Designing a nanobody against thioredoxin

The target is thioredoxin: MSQNELKFTNETINSATNVLVAVKATWCGPCQTLTPILEELQSEGHPIYLLDADEHGDFVGMNAIRSVPTMIVFRNGQEVTRTSGLKTKEEIVQLLNKE

The starting binder is a nanobody (VHH) of 116 residues: EVKLVESGGGLVQPGGSLRLSCAASGSSFRMFFMGWYRQTPGKQRDLVADIYIGGYTNYGDSVKGRFTISRDNTKNTVYLQMNSLKPEDTAVYYCYGSGENDVEYWGQGTQVTVSS

Predicted starting complex, target first:
Amino acid sequence: MSQNELKFTNETINSATNVLVAVKATWCGPCQTLTPILEELQSEGHPIYLLDADEHGDFVGMNAIRSVPTMIVFRNGQEVTRTSGLKTKEEIVQLLNKE
Amino acid sequence: EVKLVESGGGLVQPGGSLRLSCAASGSSFRMFFMGWYRQTPGKQRDLVADIYIGGYTNYGDSVKGRFTISRDNTKNTVYLQMNSLKPEDTAVYYCYGSGENDVEYWGQGTQVTVSS
């Protein structure tokens, strides 16, 4: 379990002015391609959390996540956009900046 | 190609029980989300029950307490135990699933008829 997953809580979403939560799974092929892209963006300072779906079933159910990978952008505790499937680095940055 | 294969439908008397099964075949990945919808003539498909890979479940209001959904993740198979069946449960039941890249899969449907 990654350190990002261990630190994630509902307070993480509620206290963030902007955050992207990416739900992934170890058995998911597109997730394996997406994960290093997300990790690079994290290292650049983007507010991104990666959650393993097998370890966060309550989050998955509460947010009606029906496929992996799924990325949801929250602002001040409220979902503002979501997308599923593999995305490029540029597309992910656009999600974070989308009005 | 991924294919959802349904079984277990049929004719049953009111108050009876049926167990539906749906297996995903041809898939090299697990189904993240699986479930059942039903459709009566002239209506849209309505949620019966669904289940996520981690075990979280949802039920339509009209089936709560009577139907139980479960899954076997190692076989990508979902089960629907239908108890205390009523004539109103008569419908075509469709297996539904999704996994990677937001791709949705639907079964061909299985008829359940509850009649004397």

Residues are numbered sequentially along each chain, not by an antibody scheme. The site on the target includes the stretch from Trp27 to Pro30, a largely helical patch from Ala53 to Met62, a loop from Ala64 to Val68, and Ser84 on a strand. The nanobody meets it with all three of its binding loops, CDR1, CDR2 and CDR3. Every structure and binding effect described here is inferred by computation, and none has been measured. Mutations are always in the binder, and each design is built from and compared with the running best, initially the starting sequence.

Design 1. What happens with F32R, which puts a positive charge in CDR1?

Result: The mutation is predicted to be harmful. The binder's Phe32 lies against the target's Trp27, Ala53, Val60 and the loop from Ile65 to Val68. With arginine, the complex cannot be modelled reliably. A likely reason is that a charged group fits poorly among mostly nonpolar side chains, particularly near the target's own positive Arg66. The starting design stays.

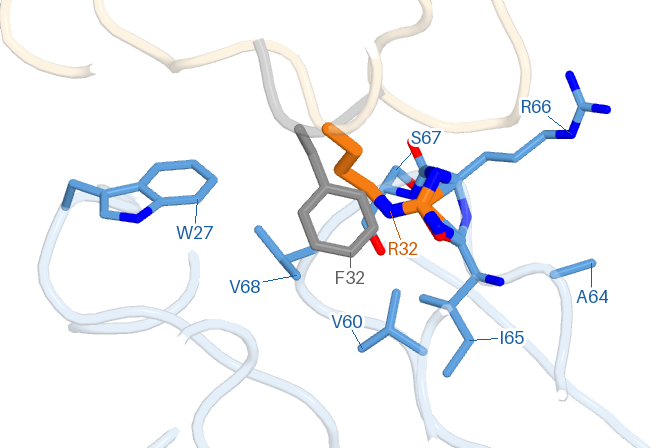
F32R is shown with target residues including Trp27, Val60 and Arg66, with the old side chain gray, the new one orange and the target's residues blue. These views use one predicted model apiece and draw its polar contacts as dashes; the text goes by what most predictions agree on, which may be fewer bonds.

Design 2. How does F32Y fare, adding only a hydroxyl to the same ring?

Result: It comes out behind in the prediction. Tyrosine could in principle keep phenylalanine's contacts with the target's Trp27, Val60 and Val68, yet no dependable binding geometry emerges. The hydroxyl may lack room or a hydrogen-bond partner. Taken with the arginine, this suggests that the spot dislikes a polar tip. Phe32 is kept.

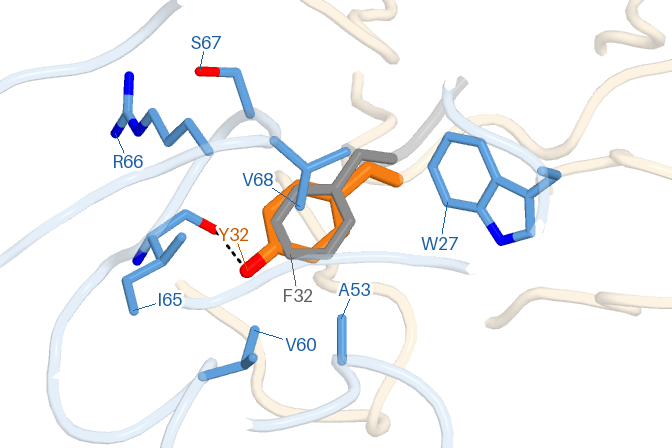
F32Y is shown with target residues including Trp27, Ala53, Val60 and Val68.

Design 3. What does F29I do, replacing a CDR1 ring with a branched aliphatic side chain?

Result: It is predicted to improve binding greatly. Neither residue at binder position 29 holds a lasting contact with the target, but the nanobody settles differently. Its Arg30 gains a salt bridge to the target's Asp54, its Met31 meets Trp27 and its Ile53 meets Ser67, while its Phe32 leaves Trp27, Ala53 and Val60. The effect seems indirect, perhaps through the shape of CDR1. This design becomes the running best.

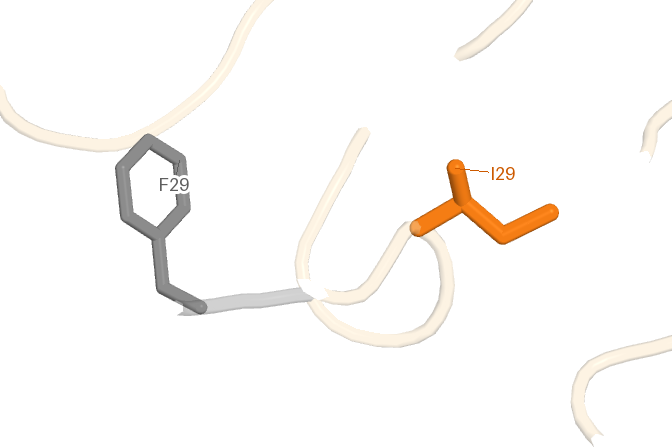
F29I is shown with the old binder laid onto the new pose, and no target residue is near enough to be drawn.

Design 4. What follows from I53L+E100Y, in CDR2 and CDR3?

Result: The pair comes out far behind in the prediction. The binder's Ile53 rests against the target's Trp27 and Ser67, while its Glu100 only grazes Pro30. The variant has no trustworthy placement on the target. Leucine's different branching could spoil the fit, or tyrosine could crowd the edge of the site, but the two effects cannot be separated. Neither mutation is kept.

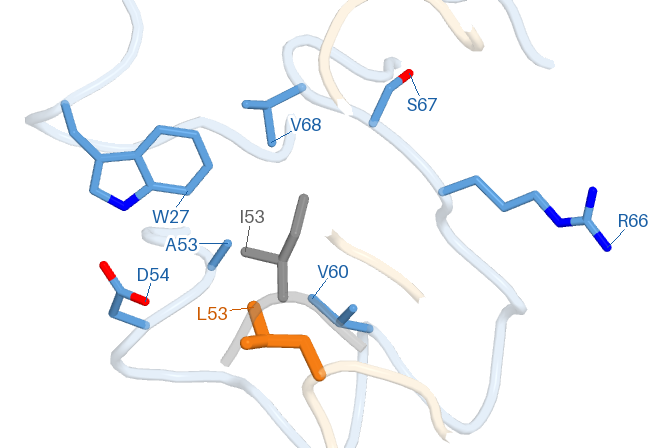
I53L is shown with target residues including Trp27, Ser67 and Val68.

Design 5. How do the neighboring CDR1 mutations F32M+F33Y affect the complex?

Result: Together they are predicted to be helpful. In the current pose, binder position 32 has no persistent contact as either phenylalanine or methionine. Tyr33 keeps the old ring's contact with the target's Arg66 and adds a hydrogen bond to it, as a hydroxyl beside an arginine readily can. Elsewhere, the binder's Tyr96 loses its hydrogen bond to Arg66, and its Ile53 trades the target's Ser67 for Ala53. The new bond is a plausible contributor, though methionine may also matter. Both mutations enter the running best.

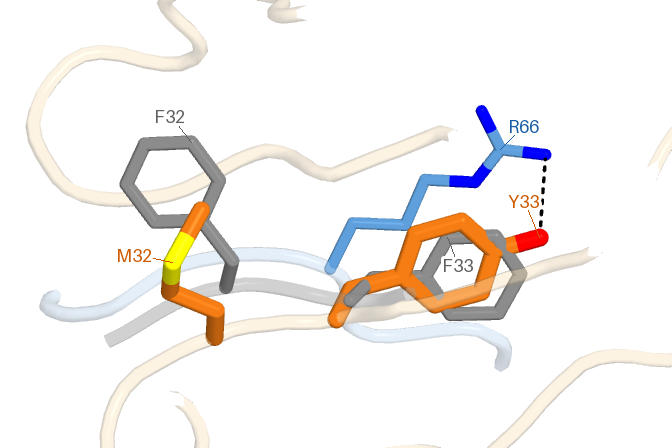
F32M+F33Y is shown with the target's Arg66.

Design 6. What is the effect of Y52G+Y96F, which alters tyrosines in CDR2 and at the base of CDR3?

Result: The prediction puts this design far behind. The binder's Tyr52 covers the target's Val60, Gly61, Ala64 and Ile65, whereas its Tyr96 has only a glancing contact with Arg66. The variant's position on the target is uncertain. Glycine removes a whole ring from a largely nonpolar surface, making it the more obvious suspect, although Y96F may share the blame. Both tyrosines stay.

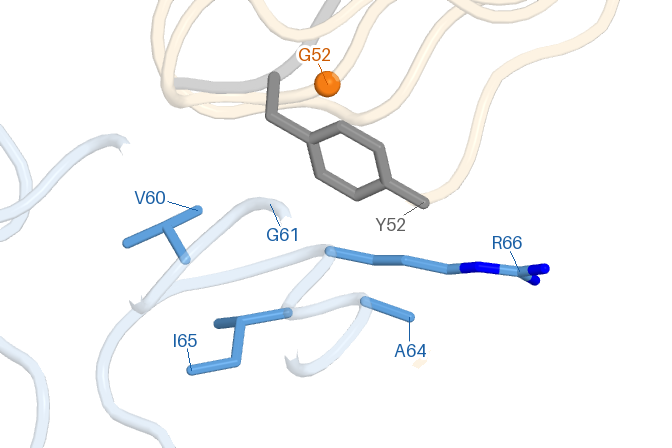
Y52G is shown with the target's Val60, Gly61, Ala64, Ile65 and Arg66.

Design 7. Where does Y33H+G54R leave the design, with a smaller ring in CDR1 and a long side chain in CDR2?

Result: These mutations are predicted to impair binding severely. The binder's Tyr33 both leans on and hydrogen-bonds to the target's Arg66, and its Gly54 brushes the target's Ala53, Asp54 and Gly57. No reliable complex is obtained after the change. Histidine may not reach as tyrosine does, and arginine may not fit where glycine sits, despite the acidic residues nearby. The running best is unchanged.

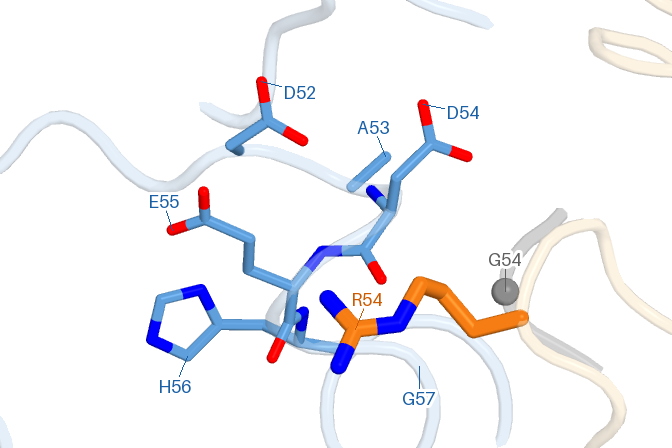
G54R is shown with the variant laid onto the earlier design's pose, near target residues including Ala53, Asp54 and Gly57.

Design 8. What about Y33K+G54L at the same two positions?

Result: This pair is also predicted to be very harmful, and again the nanobody cannot be placed with confidence. Lysine replaces the ring beside the target's Arg66 with a like charge, while leucine adds bulk near the target's Ala53 and Asp54. Either could be responsible, so the pair says little about binder position 54 alone. Both are discarded.

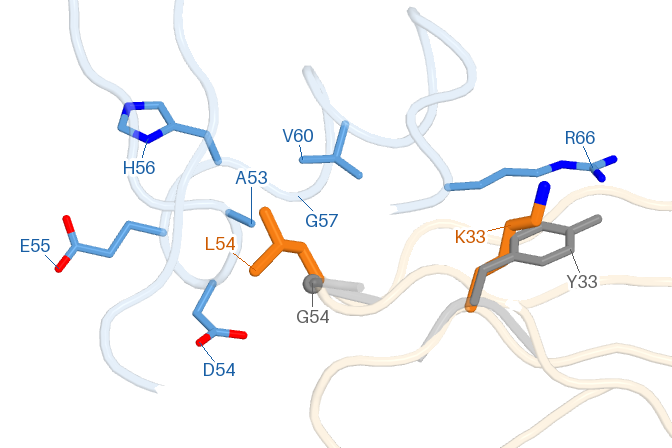
Y33K+G54L is shown with the variant laid onto the earlier design's pose, near target residues including Ala53, Asp54, Gly57 and Arg66.

Design 9. How does CDR3 respond to S98D+G99S?

Result: The design comes out behind in the prediction. The binder's Ser98 only skims the target's Arg66, and Asp98 forms a salt bridge with it. However, Ser99 loses glycine's faint contact with the target's Ser67, the binder's Asp102 loses its hydrogen bond to Ser67, and its Ile53 leaves Ala53. The new charge pair apparently does not repay these losses and the cost of drawing an aspartate out of water. Neither mutation is carried forward.

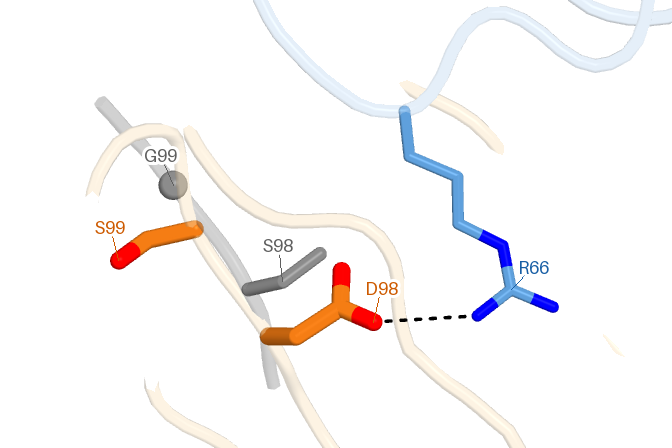
S98D+G99S is shown with the target's Arg66.

Design 10. What does Y33R do on its own in CDR1?

Result: A large impairment of binding is predicted. Tyrosine's ring contact and hydrogen bond with the target's Arg66 give way to a complex too uncertain to interpret. Arginine has a flat, hydrogen-bonding end, but its positive charge probably repels Arg66. Tyr33 stays.

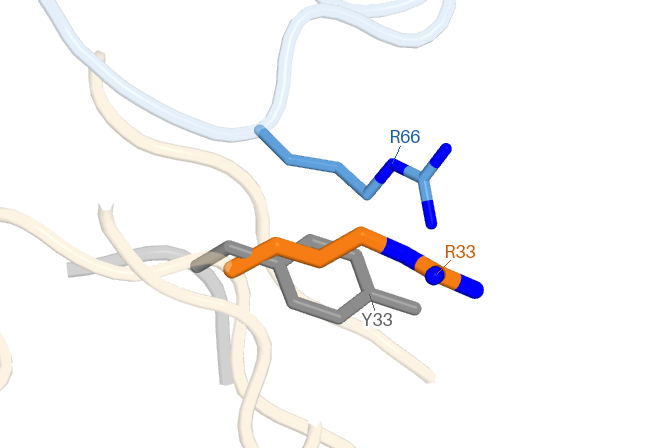
Y33R is shown with the target's Arg66.

Design 11. How does Y33K fare without a second mutation?

Result: It falls far behind in the prediction, with no credible binding arrangement. Like arginine, lysine removes the aromatic face next to the target's Arg66 and brings a positive charge. This mutation alone is therefore enough to account for design 8, leaving the effect of G54L unknown. The running best stands.

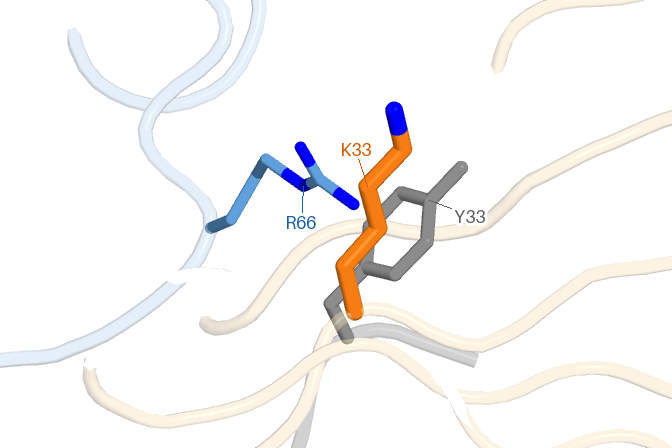
Y33K is shown with the target's Arg66.

Design 12. What comes of Y33F+I53F, placing phenylalanines in CDR1 and CDR2?

Result: The combination is predicted to be strongly harmful. The binder's Phe33 still lies against the target's Arg66 but loses the hydrogen bond. Its Phe53 keeps isoleucine's contact with Trp27 and exchanges the target's Ala53 for Arg66 and Ser67. The binder's Ser98 and Gly99 gain hydrogen bonds to the backbones of Arg66 and Val68, evidently without compensating. The missing hydroxyl, the bulkier residue 53 or both could be the cause. Neither is retained.

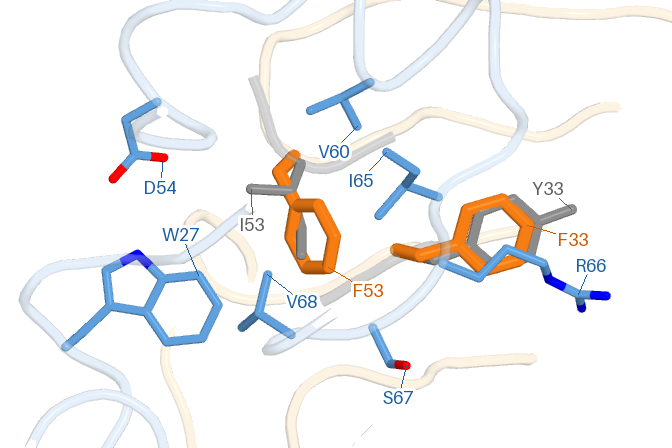
Y33F+I53F is shown with target residues including Trp27, Arg66 and Ser67.

Design 13. What changes with M31Y+G99S, in CDR1 and CDR3?

Result: The pair is predicted to be harmless, leaving binding about the same. The binder's Tyr31 lies against the target's Trp27, as methionine did. Its Ser99, replacing a glycine that brushed Ser67, makes a backbone hydrogen bond with Val68, as does its Asn101. The binder's Tyr37 gains a hydrogen bond to Arg66 while Tyr33 loses its own. These exchanges seem to balance. The tolerance of G99S here hints that S98D caused the setback in design 9, without proving it. The running best is unchanged.

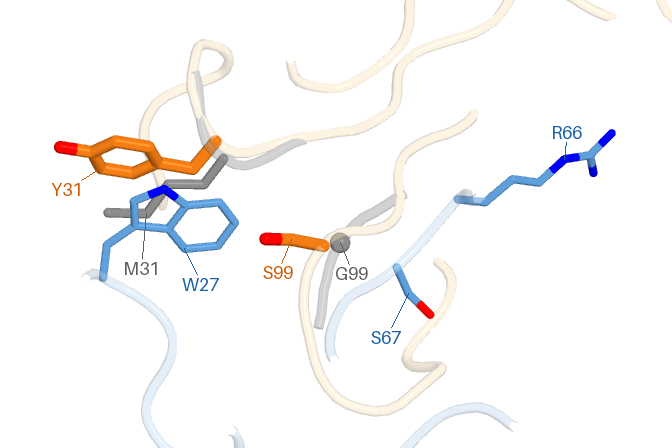
M31Y+G99S is shown with the target's Trp27, Arg66 and Ser67.

Design 14. What results from I29F+S98T, which restores the original CDR1 ring and adds a methyl group in CDR3?

Result: This design comes out far ahead in the prediction. The binder's Thr98 hydrogen-bonds to the backbone of the target's Arg66, a residue that serine only skimmed, perhaps because threonine's branching steadies the loop. Binder position 29 still makes no lasting contact, but Met32 now nestles against the target's Trp27, Ser67 and Val68, while Met31 leaves Trp27. Neither mutation can be credited alone. Since the opposite change at position 29 was predicted to help in design 3, its effect may depend on the surrounding sequence. Both mutations join the running best.

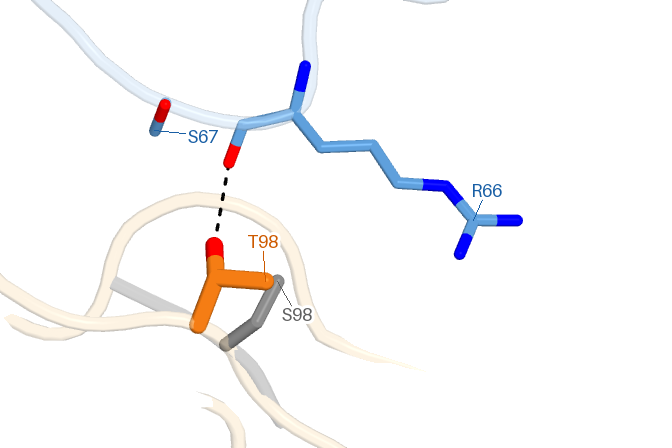
S98T is shown with the target's Arg66 and Ser67.

Design 15. How does Y52L+Y56Q perform, exchanging two CDR2 rings for nonaromatic side chains?

Result: It is predicted to impair binding substantially. Where the binder's Tyr52 covers the target's Val60, Gly61, Ala64 and Ile65, leucine reaches only Gly61. Where its Tyr56 covers Asp58, Gly61 and Met62, glutamine keeps Gly61 and hydrogen-bonds to the backbone of Gly57. The binder's Tyr33 also loses its hydrogen bonds to Arg66, and Ile53 leaves Trp27. New CDR1 contacts, including a salt bridge from Arg30 to the target's Asp54, do not make up the difference. Broad rings probably suit this surface because the target's Gly61 has no side chain in the way. The tyrosines are kept.

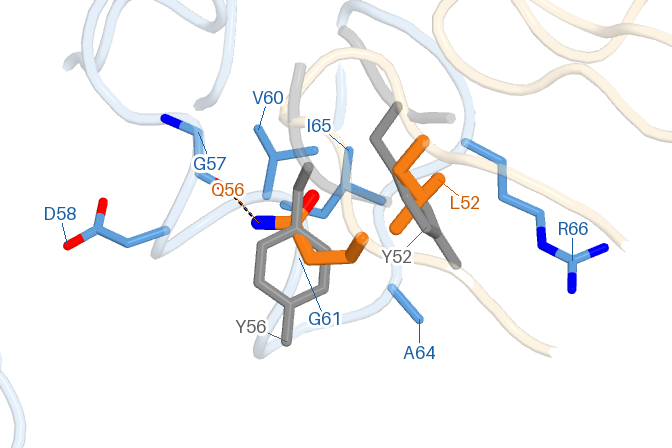
Y52L+Y56Q is shown with target residues including Gly57, Val60, Gly61, Ala64 and Ile65.

Design 16. What happens with R30P+Y96F, in CDR1 and at the base of CDR3?

Result: The prediction places it far behind. The binder's Pro30 touches the target's Trp27 as arginine did, and Phe96 remains marginal to Arg66. Its Phe29 gains contact with Trp27 and its Met32 with the target's Ala53 and Val60, but Tyr33 loses its backbone hydrogen bond to Arg66, and Ile53 leaves the target's Ala53 and Asp54. Proline's rigid backbone may reshape CDR1, though Y96F is present in design 6 too and cannot be cleared. Both are dropped.

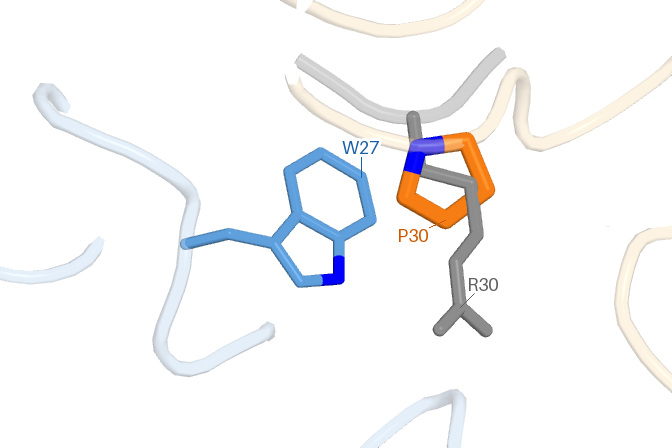
R30P is shown with the target's Trp27, with the old binder laid onto the new pose.

The best design overall is design 14, which differs from the start by F32M+F33Y+S98T. It comes out far ahead of the start in the prediction, and its interface is modelled with confidence.

Its sequence is: EVKLVESGGGLVQPGGSLRLSCAASGSSFRMMYMGWYRQTPGKQRDLVADIYIGGYTNYGDSVKGRFTISRDNTKNTVYLQMNSLKPEDTAVYYCYGTGENDVEYWGQGTQVTVSS

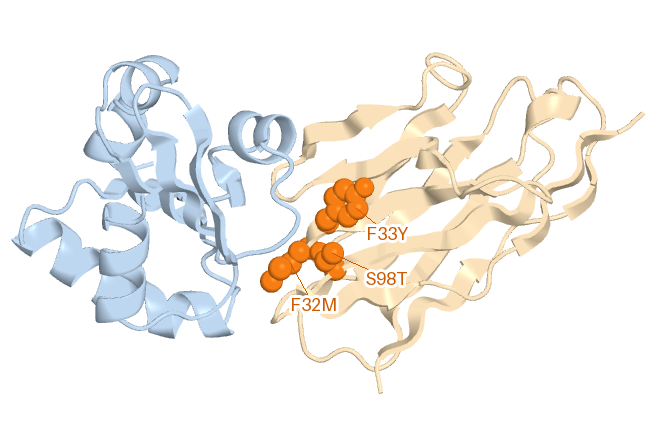
The whole final complex is shown with the target pale blue, the binder pale orange and the side chains that differ from the start as orange spheres.

The predictions favor a binder that holds the target's Arg66 by both side chain and backbone. Tyrosine at binder position 33 supplies a ring and hydrogen bonds, and threonine at 98 adds a bond to the backbone. Around the target's Trp27 and Val68, they favor nonpolar side chains, with methionine at binder position 32 and isoleucine at 53, while the binder's Arg30 also lies against Trp27. Over the target's surface from Asp58 to Ile65, they favor the broad rings of the binder's Tyr52 and Tyr56. The binder's Glu100 against Pro30 and Asp102 bonded to Ser67 complete the interface.

The clearest things to avoid are a positive charge at binder position 33 and, at least in the starting pose, a polar tip at 32. Shrinking the CDR2 tyrosines, replacing Ile53, enlarging Gly54, removing the Tyr96 hydroxyl and introducing Pro30 or Asp98 into the binder are also disfavored, but only on the evidence of paired mutations. An added salt bridge does not ensure better predicted binding, and a residue that makes no steady contact, such as the binder's position 29, can still change how the whole nanobody sits.